# A nanobody against the UPF0235 protein SAMN02745702_02688

Target, the Desulfovibrionaceae UPF0235 protein SAMN02745702_02688: MPLPEYAKQHDSEHWTLDVWVQPGAKKSQVEGLHDGCLKIRLMAPAVENKANKALVAFIAKELSLKKNKVQIFRGEKNRRKTVMVEAGAEPSWPV

Starting nanobody (VHH, 113 residues): QVQLQESGGGLVQAGGSLRLSCAASGNTFSDDIMGWYRQAPGKEREFVAAISYDGNTMYADSVKGRFTISRDNAKNTVYLQMNSLKPEDTAVYYCASLLSGYWGQGTQVTVSS

This is the structural model for those sequences.
């Protein structure tokens, strides 16, 4: 199966996702694509540590992974982030 | 465009330590996620560790607590400190730039019992 534009596989257990994050939403949800990234609105304050923790938790839930298998690897201070995930099988991509 | 060269491999007794280095040359190194993989004879290449430009790390479960990945961005160099080595760690170790897709040629690590 072809990977979505925002995902890249690095080995049998590791993928990266490019995401575009908009904090301060009333409900956390995937909102499709933005500039080749998975667009995510987060119900979290626009405070870096809280937004980043909420993003990790949201992605872990969306991909059915434990939170310790999801980590922001690039763009911790930017809306555009690269998130690395470890999974036993290819995740079910939300879009 | 980017060349990766590993060094520091060799023969070591079980329980010992080695430090691998990966020097990058060429135009582009700075924003990539850097990683170490290893391949033992007759096995698939497997993930060992990765590090972001900002120092965030991920480790394979088999090496957690024994191996430490680090990077010196001023020197364009990535390191793998390997402690408490086991015969199961015997492999060719490869440095990789994960987002750009470059690989080194590998360095042999052999752990004897």
């Amino acid at each position: 199966m072809p990977l979505p534009e925002y995902a890249k596989q690095h080995d049998s257990e590791h993928w990266t996702l490019d995401v575009w994050v908009q904090p301060g939403a009333k409900k956390s949800q995937v909102e499709g694509l933005h500039d080749g990234c998975l667009k995510i609105r987060l119900m979290a304050p626009a405070v870096e540590n809280k937004a980043n923790k909420a993003l990790v938790a949201f992605i872990a839930k969306e991909l059915s992974l434990k939170k310790n298998k999801v980590q922001i690897f690039r763009g911790e201070k930017n809306r555009r982030k690269t998130v690395m995930v470890e999974a036993g099988a290819e995740p079910s991509w939300p879009v | 465009q980017v060349q990766l060269q590993e060094s520091g491999g060799g023969l070591v007794q079980a329980g010992g330590s080695l430090r691998l280095s990966c020097a990058a040359s060429g135009n582009t190194f700075s924003d990539d996620i850097m990683g170490w993989y290893r391949q033992a004879p007759g096995k698939e290449r497997e993930f060992v560790a990765a590090i972001s430009y900002d120092g965030n790390t991920m480790y394979a479960d088999s090496v957690k607590g024994r191996f430490t990945i680090s990077r010196d961005n001023a020197k364009n160099t990535v390191y793998l400190q390997m402690n408490s080595l086991k015969p199961e760690d015997t492999a060719v170790y490869y440095c990789a730039s994960l987002l750009s897709g470059y690989w080194g040629q590998g360095t042999q690590v052999t752990v004897s019992s």

The site lies mostly on the target's strands. In the starting design, the binder's CDR2 and its neighbours cover the hydrophobic target residues Phe73 and Met84, with hydrogen bonds to Gln71, Glu76 and the nearby backbone. CDR3 meets target Lys8 and His10.

All structures and outcomes here are computed predictions about the interface, not measurements. Numbering is sequential along each chain and follows no antibody scheme. Each mutant is made from the current lead, the best design so far, and compared with it.

## CDR2 and the flanking loops

The binder is altered by Ala50→Leu and Asp54→Gly, both in CDR2. Ala50 rests on target Phe73 and Met84, while Asp54 has no steady partner. The predicted grip tightens greatly, and this mutant becomes the current lead.

Leu50 touches target His14 and Met84. Binder Met58 gains contact with target Gln71, and binder Leu99 with Arg74. Binder Asn56 loses its hydrogen bond to Glu76, and binder Asp61 loses both a salt bridge to Lys69 and an unfavourable approach to Glu86. Leucine plausibly fills space that alanine leaves empty, though a more flexible loop with Gly54 may also contribute.

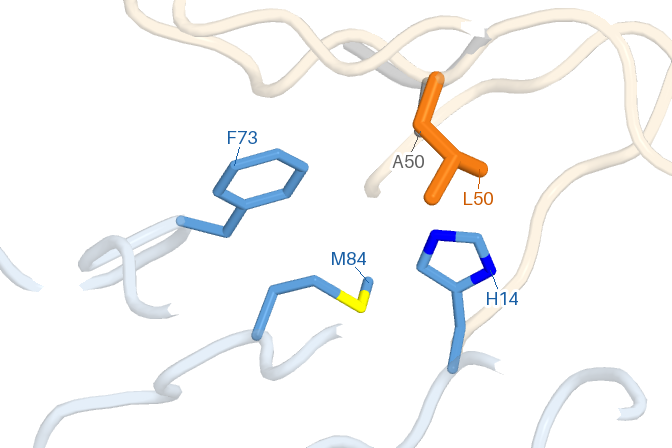
Ala50→Leu beside target His14, Phe73 and Met84, with the old side chain gray, the new one orange and target residues blue. In every panel, a dashed line is a polar contact in that particular model; the discussion ignores those that don't recur across predictions.

Asp31→Asn, Leu50→Phe and Leu99→Phe span all three CDRs. Asp31 forms a salt bridge with target Arg74, Leu50 touches His14 and Met84, and Leu99 lies against Arg74 while its backbone hydrogen-bonds to Lys8. In this mutant, the modelled bond with the target is far weaker than in the current lead. No reliable binding pose emerges, so the lost charge pair is only a possible cause.

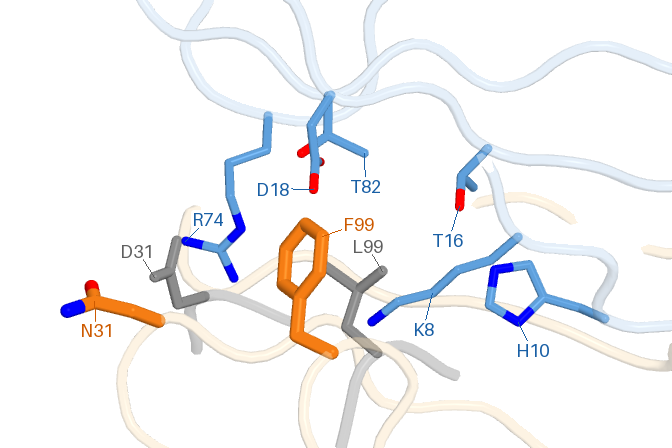
Leu99→Phe and Asp31→Asn near target Lys8, His10 and Arg74.

Leu50→Glu and Asn56→Ser are assessed together. Leu50 sits against target His14 and Met84, and Asn56 touches Phe73 and hydrogen-bonds to the backbone of Ile72. Predicted binding is far weaker than that of the current lead. The complex cannot be modelled with confidence, but burying a carboxylate against a largely hydrophobic patch is likely to be costly.

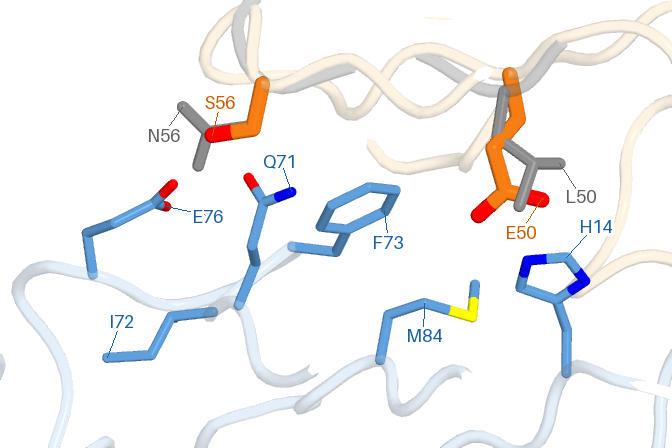
Leu50→Glu and Asn56→Ser laid onto the earlier design's pose, near target His14, Ile72, Phe73 and Met84.

Asn56→Tyr, Thr57→His and Leu98→Gln change residues that contact target Ile72 and Phe73, Gln71, and His10, respectively. The mutant is expected to be much less able to bind. Its placement is uncertain, although tyrosine probably cannot reproduce the short amide's hydrogen bond to the target backbone.

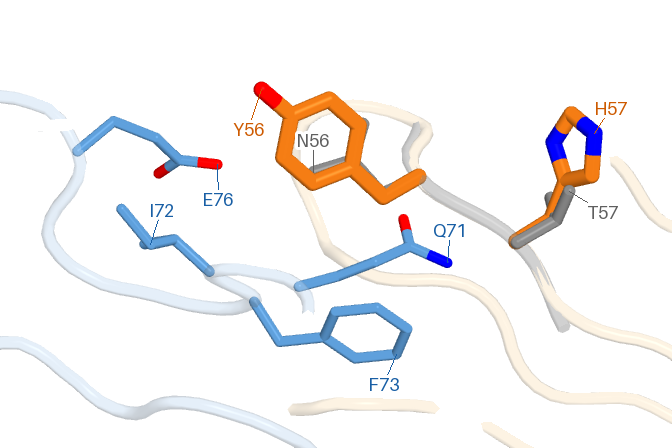
Asn56→Tyr and Thr57→His laid onto the earlier design's pose, near target Gln71, Ile72, Phe73 and Glu76.

Asp31→Ser and Leu99→Asn alter the salt bridge and the nonpolar contact with target Arg74. The computed grip loosens greatly. Ser31 hydrogen-bonds to Arg74 through its backbone, and Asn99 keeps only the backbone bond to target Lys8. Losing both side-chain contacts with the arginine seems to outweigh the contacts that binder Leu50 and Asn56 gain with Phe73 and Glu76.

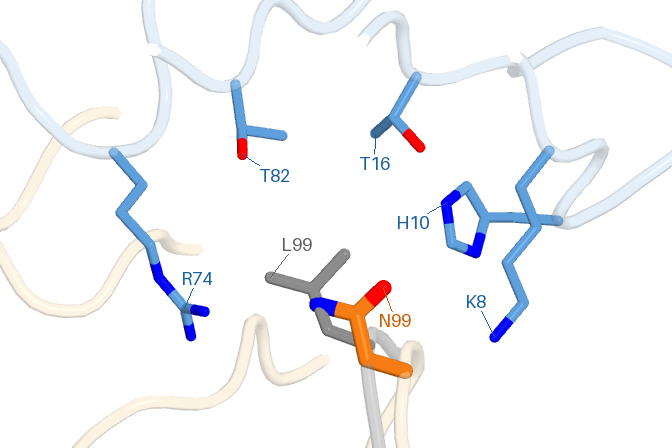
Leu99→Asn near target Lys8, His10, Thr16 and Arg74.

## Around target Phe73 and His10

Ser52→Tyr, Tyr53→Gly and Asn56→Met all border target Phe73. Ser52 rests on its ring, Tyr53 grazes it, and Asn56 touches it while bonding to the Ile72 backbone. In this mutant, the predicted association is far weaker than in the current lead. No dependable pose results, and the larger side chains at 52 and 56 may crowd the loop off the strand.

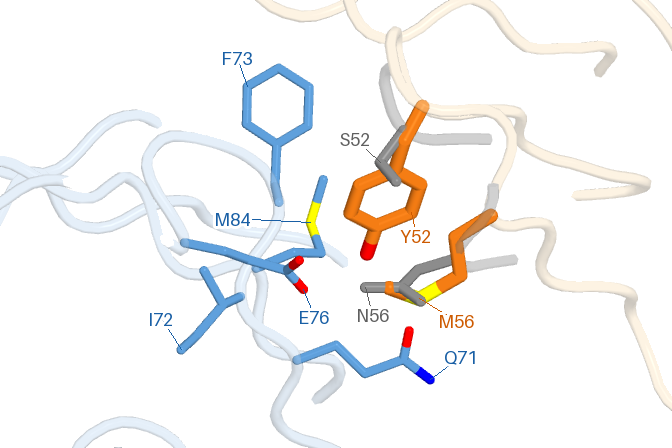
Asn56→Met and Ser52→Tyr near target Gln71, Ile72 and Phe73.

Thr57→Glu and Leu98→Arg introduce charges. Thr57 hydrogen-bonds through its backbone to target Gln71, and Leu98 leans on His10. Computed binding falls far below that of the current lead. Both contacts survive, and Arg98 adds a hydrogen bond to the His10 backbone, so the contacts do not explain the loss.

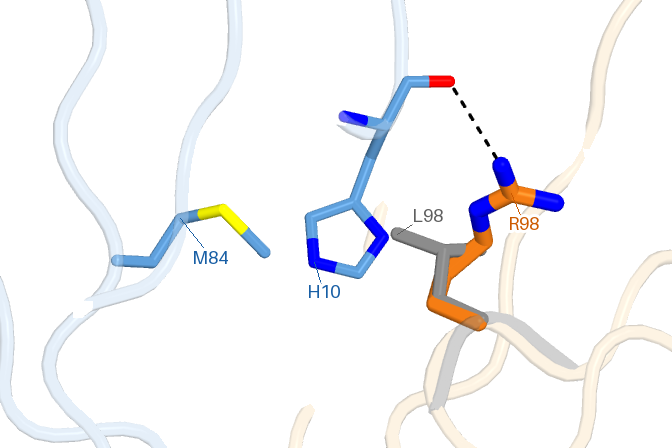
Leu98→Arg near target His10 and Met84.

Tyr59→Leu changes a CDR2 residue with no steady target contact, while Leu99→Trp changes one that meets target Lys8 and Arg74. The pair is predicted to leave the binder less able to bind. Leu59 stays out of contact, and Trp99 trades both partners for His10. That trade may be the cost, despite new contacts from CDR2 to target Lys69, Phe73 and Glu76.

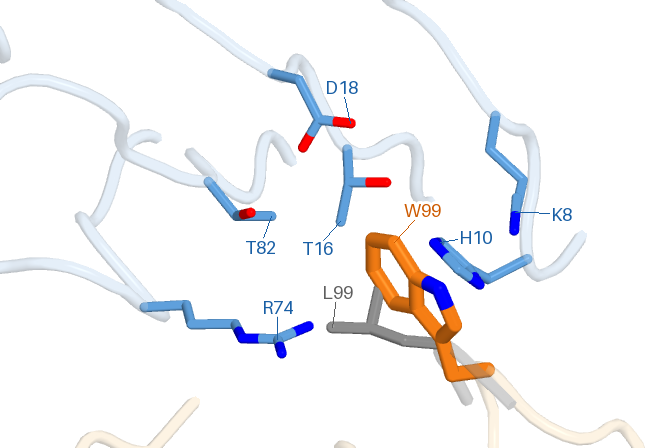
Leu99→Trp near target Lys8, His10 and Arg74.

The binder next takes Ile33→Tyr, Asn56→Leu and Thr57→Tyr. Ile33, in CDR1, covers target Phe73 and Met84, while Asn56 and Thr57 hydrogen-bond to Ile72 and Gln71. The modelled grip is greatly loosened. With no trustworthy pose the cause is unclear, but tyrosine may be too large at 33, and the Leu56 side chain cannot hydrogen-bond.

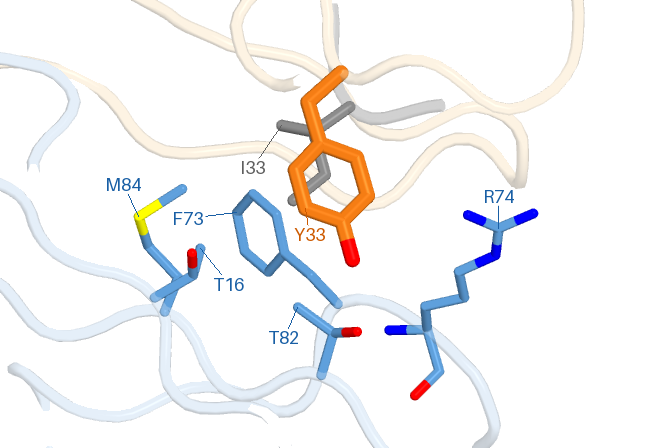
Ile33→Tyr near target Phe73, Arg74 and Met84.

Leu50→Phe and Asn56→Thr change the residue on target His14 and Met84 and the one on Ile72 and Phe73. In this mutant, the predicted bond with the target is stronger, and it becomes the current lead.

Phe50 spans target His14, Phe73 and Met84. Thr56 still touches Phe73, but the hydrogen bond to Ile72 goes, as does the one from binder Thr57 to Gln71. Broader hydrophobic cover may more than repay those losses. Since Phe50 is tolerated here, its earlier combination with Asn31 and Phe99 probably suffers from those companions.

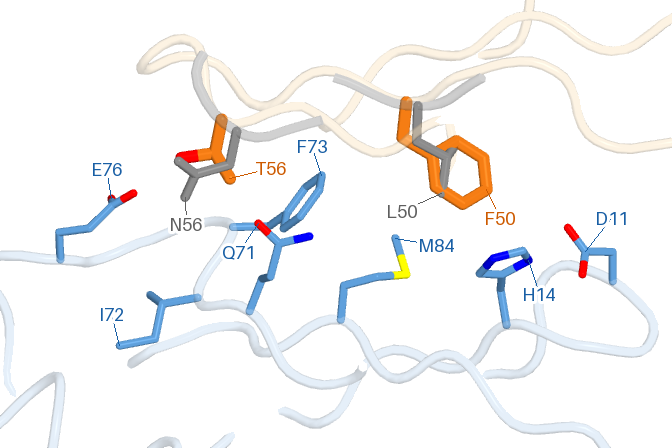
Leu50→Phe and Asn56→Thr near target His14, Ile72, Phe73 and Met84.

Phe50→Ala, Gly54→Ser and Met58→Arg come next. Phe50 and Met58 both cover target Phe73 and Met84, Phe50 also reaches His14, and Gly54 has no steady partner. Binding is computed to be far weaker than that of the current lead.

Ala50 only brushes the patch. Arg58 leaves Met84, forms a salt bridge with target Glu86 and hydrogen-bonds to Asn68 and Gln71, but sits near the like charge of Lys69. Ser54 bonds to target Glu76, and binder Leu99 loses Arg74. The added polar contacts apparently cannot make up for the lost packing.

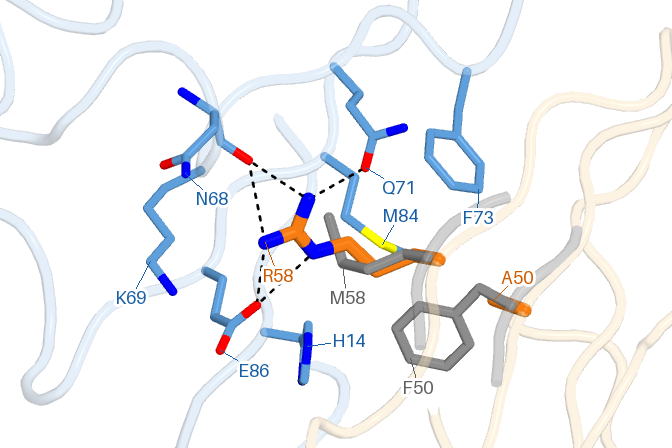
Met58→Arg and Phe50→Ala near target Lys69, Phe73, Met84 and Glu86.

## Target Arg74 and its neighbours

Asp31→Trp and Ser52→Leu replace the salt-bridge partner of target Arg74 and a small residue against Phe73. The mutant is expected to be far less able to bind. It has no well-defined pose, and either the missing charge or crowding at 52 could be responsible.

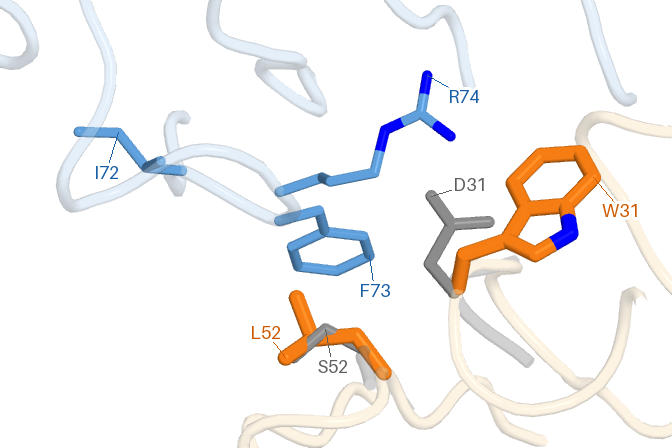
Ser52→Leu and Asp31→Trp near target Ile72, Phe73 and Arg74.

The binder is altered by Thr57→Gly and Leu99→Phe. Thr57 now only skims target Gln71 and Phe73, while Leu99 lies against Thr16 and Arg74 and bonds through its backbone to Lys8. The predicted grip loosens greatly. As with the earlier Phe99 mutant, the pose is unresolved, which suggests that a ring fits poorly there, though Gly57 could also unsettle CDR2.

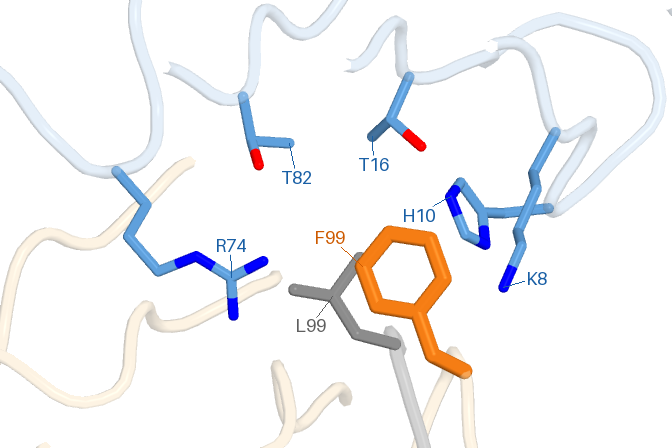
Leu99→Phe near target Lys8, Thr16 and Arg74.

Asp31→Glu lengthens the acid paired with target Arg74, and Phe50→Gln replaces the ring on His14, Phe73 and Met84. In this mutant, the modelled association is far weaker than in the current lead. New contacts cannot be assigned reliably. As with Glu50, a polar group on the hydrophobic patch is a likely cause, though Glu31 may share the blame.

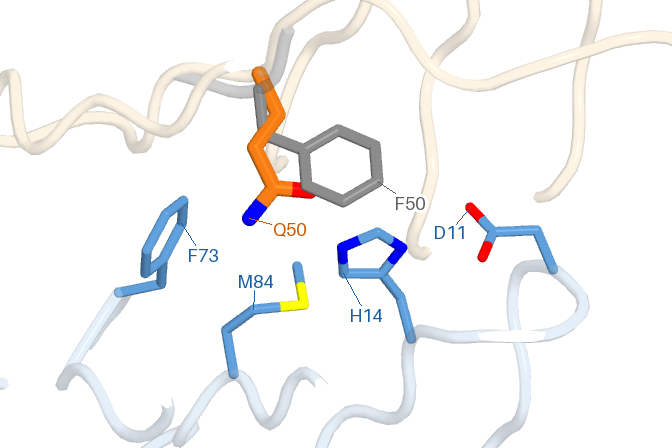
Phe50→Gln laid onto the earlier design's pose, near target Asp11, His14, Phe73 and Met84.

Asp31→Pro and Ile33→Val affect CDR1's salt bridge to target Arg74 and its contacts with Phe73 and Met84. Predicted binding is weaker than that of the current lead. Pro31 hardly reaches Arg74, and the shorter Val33 keeps Phe73 but loses Met84. Either loss could account for the decline.

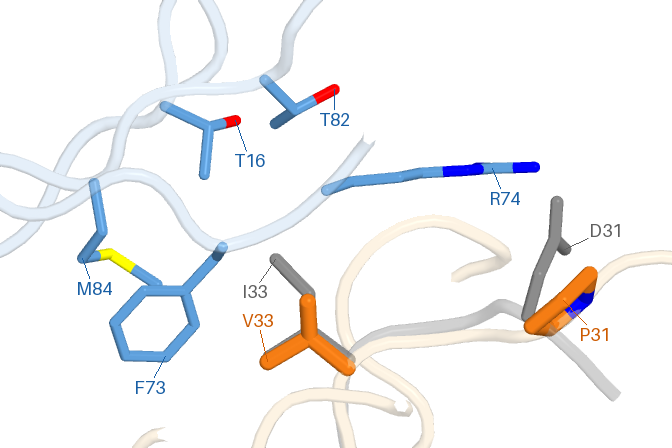
Ile33→Val and Asp31→Pro near target Phe73, Arg74 and Met84.

## Along the target's Gln71–Phe73 stretch

Ile51→Val and Ser100→Arg change residues in glancing contact with target Phe73 and Lys8, respectively. The mutant is predicted to be about as able to bind, and the current lead stays. Val51 still grazes Phe73 and Arg100 finds no steady partner, so both side chains probably contribute little to the interface.

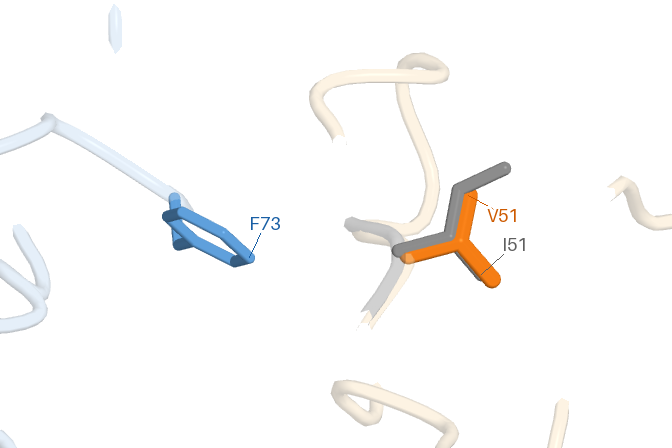
Ile51→Val near target Phe73.

The binder takes Phe50→Leu, Ser52→Gly and Thr56→Asn. All three old residues touch target Phe73, and Phe50 also meets His14 and Met84. The computed grip tightens, and this mutant becomes the current lead.

Leu50 keeps the same partners, and binder Asn56 and Thr57 recover the hydrogen bonds to target Ile72 and Gln71, though binder Leu99 loses Thr16. Gly52 scarcely touches Phe73, but binder Tyr53 now forms a backbone-to-backbone hydrogen bond with it. This design differs from the earlier Leu50 lead only by Ser52→Gly, which isolates that replacement as the gain over that lead. Removing the side chain probably lets the two backbones come closer.

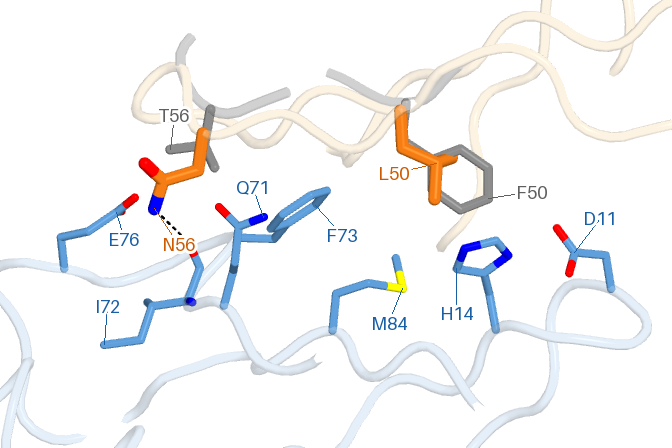
Phe50→Leu and Thr56→Asn near target His14, Gln71, Ile72, Phe73 and Met84.

Leu50→Ile reshapes the residue on target His14, Phe73 and Met84, and Asn56→Tyr replaces the amide bonded to the Ile72 backbone. In this mutant, the predicted bond with the target is far weaker than in the current lead. Ile50 retains its partners, and Tyr56 lies against target Gln71, Phe73 and Glu76, but the hydrogen bonds from binder positions 56 and 57 disappear. Thr56 lacks them too and is tolerated alongside Phe50, so tyrosine's bulk or isoleucine's branching probably matters as well.

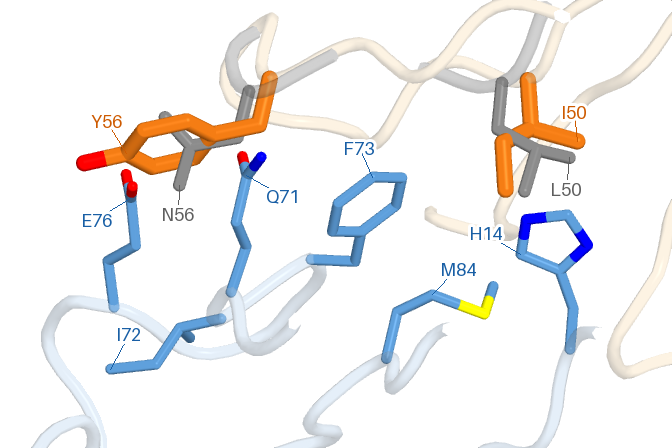
Asn56→Tyr and Leu50→Ile near target His14, Gln71, Phe73, Glu76 and Met84.

## The whole interface

The best design overall carries Ala50→Leu, Ser52→Gly and Asp54→Gly. Its interface is confidently modelled, and its predicted binding is far stronger than that of the starting nanobody.

Final sequence: QVQLQESGGGLVQAGGSLRLSCAASGNTFSDDIMGWYRQAPGKEREFVALIGYGGNTMYADSVKGRFTISRDNAKNTVYLQMNSLKPEDTAVYYCASLLSGYWGQGTQVTVSS

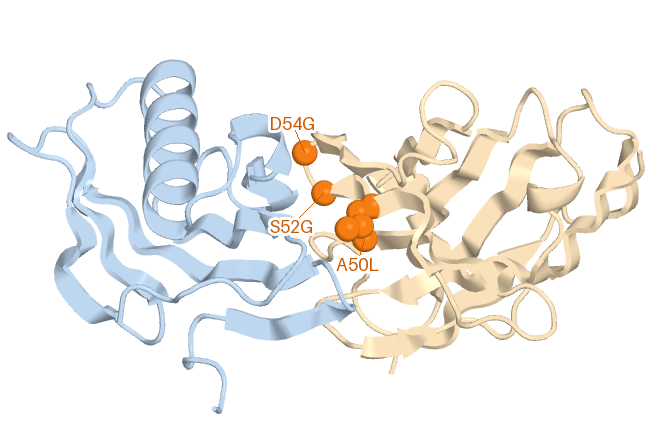
The final complex, with the target pale blue, the binder pale orange and the side chains that differ from the start as orange spheres.

The predictions favour hydrophobic cover over target Phe73 and Met84, supplied by binder Ile33, Met58 and a leucine or phenylalanine at 50. Beside this patch they favour a compact CDR2, with glycine at 52 and hydrogen bonds to the target strand from Asn56 and the backbones of Tyr53 and Thr57. Around the edges, binder Asp31 and Leu99 hold target Arg74, binder Leu98 rests on His10, and framework Tyr37 and Phe47 meet target Asp11 and His14.

Because replacements come in groups, the cautions are less certain for any single position. The predictions argue against alanine or polar residues at 50, bulky side chains at 52 or 56, aromatic rings at 99 and replacing Asp31. They also disfavour adding charges or hydrogen bonds at the expense of close packing on target Phe73 and Met84.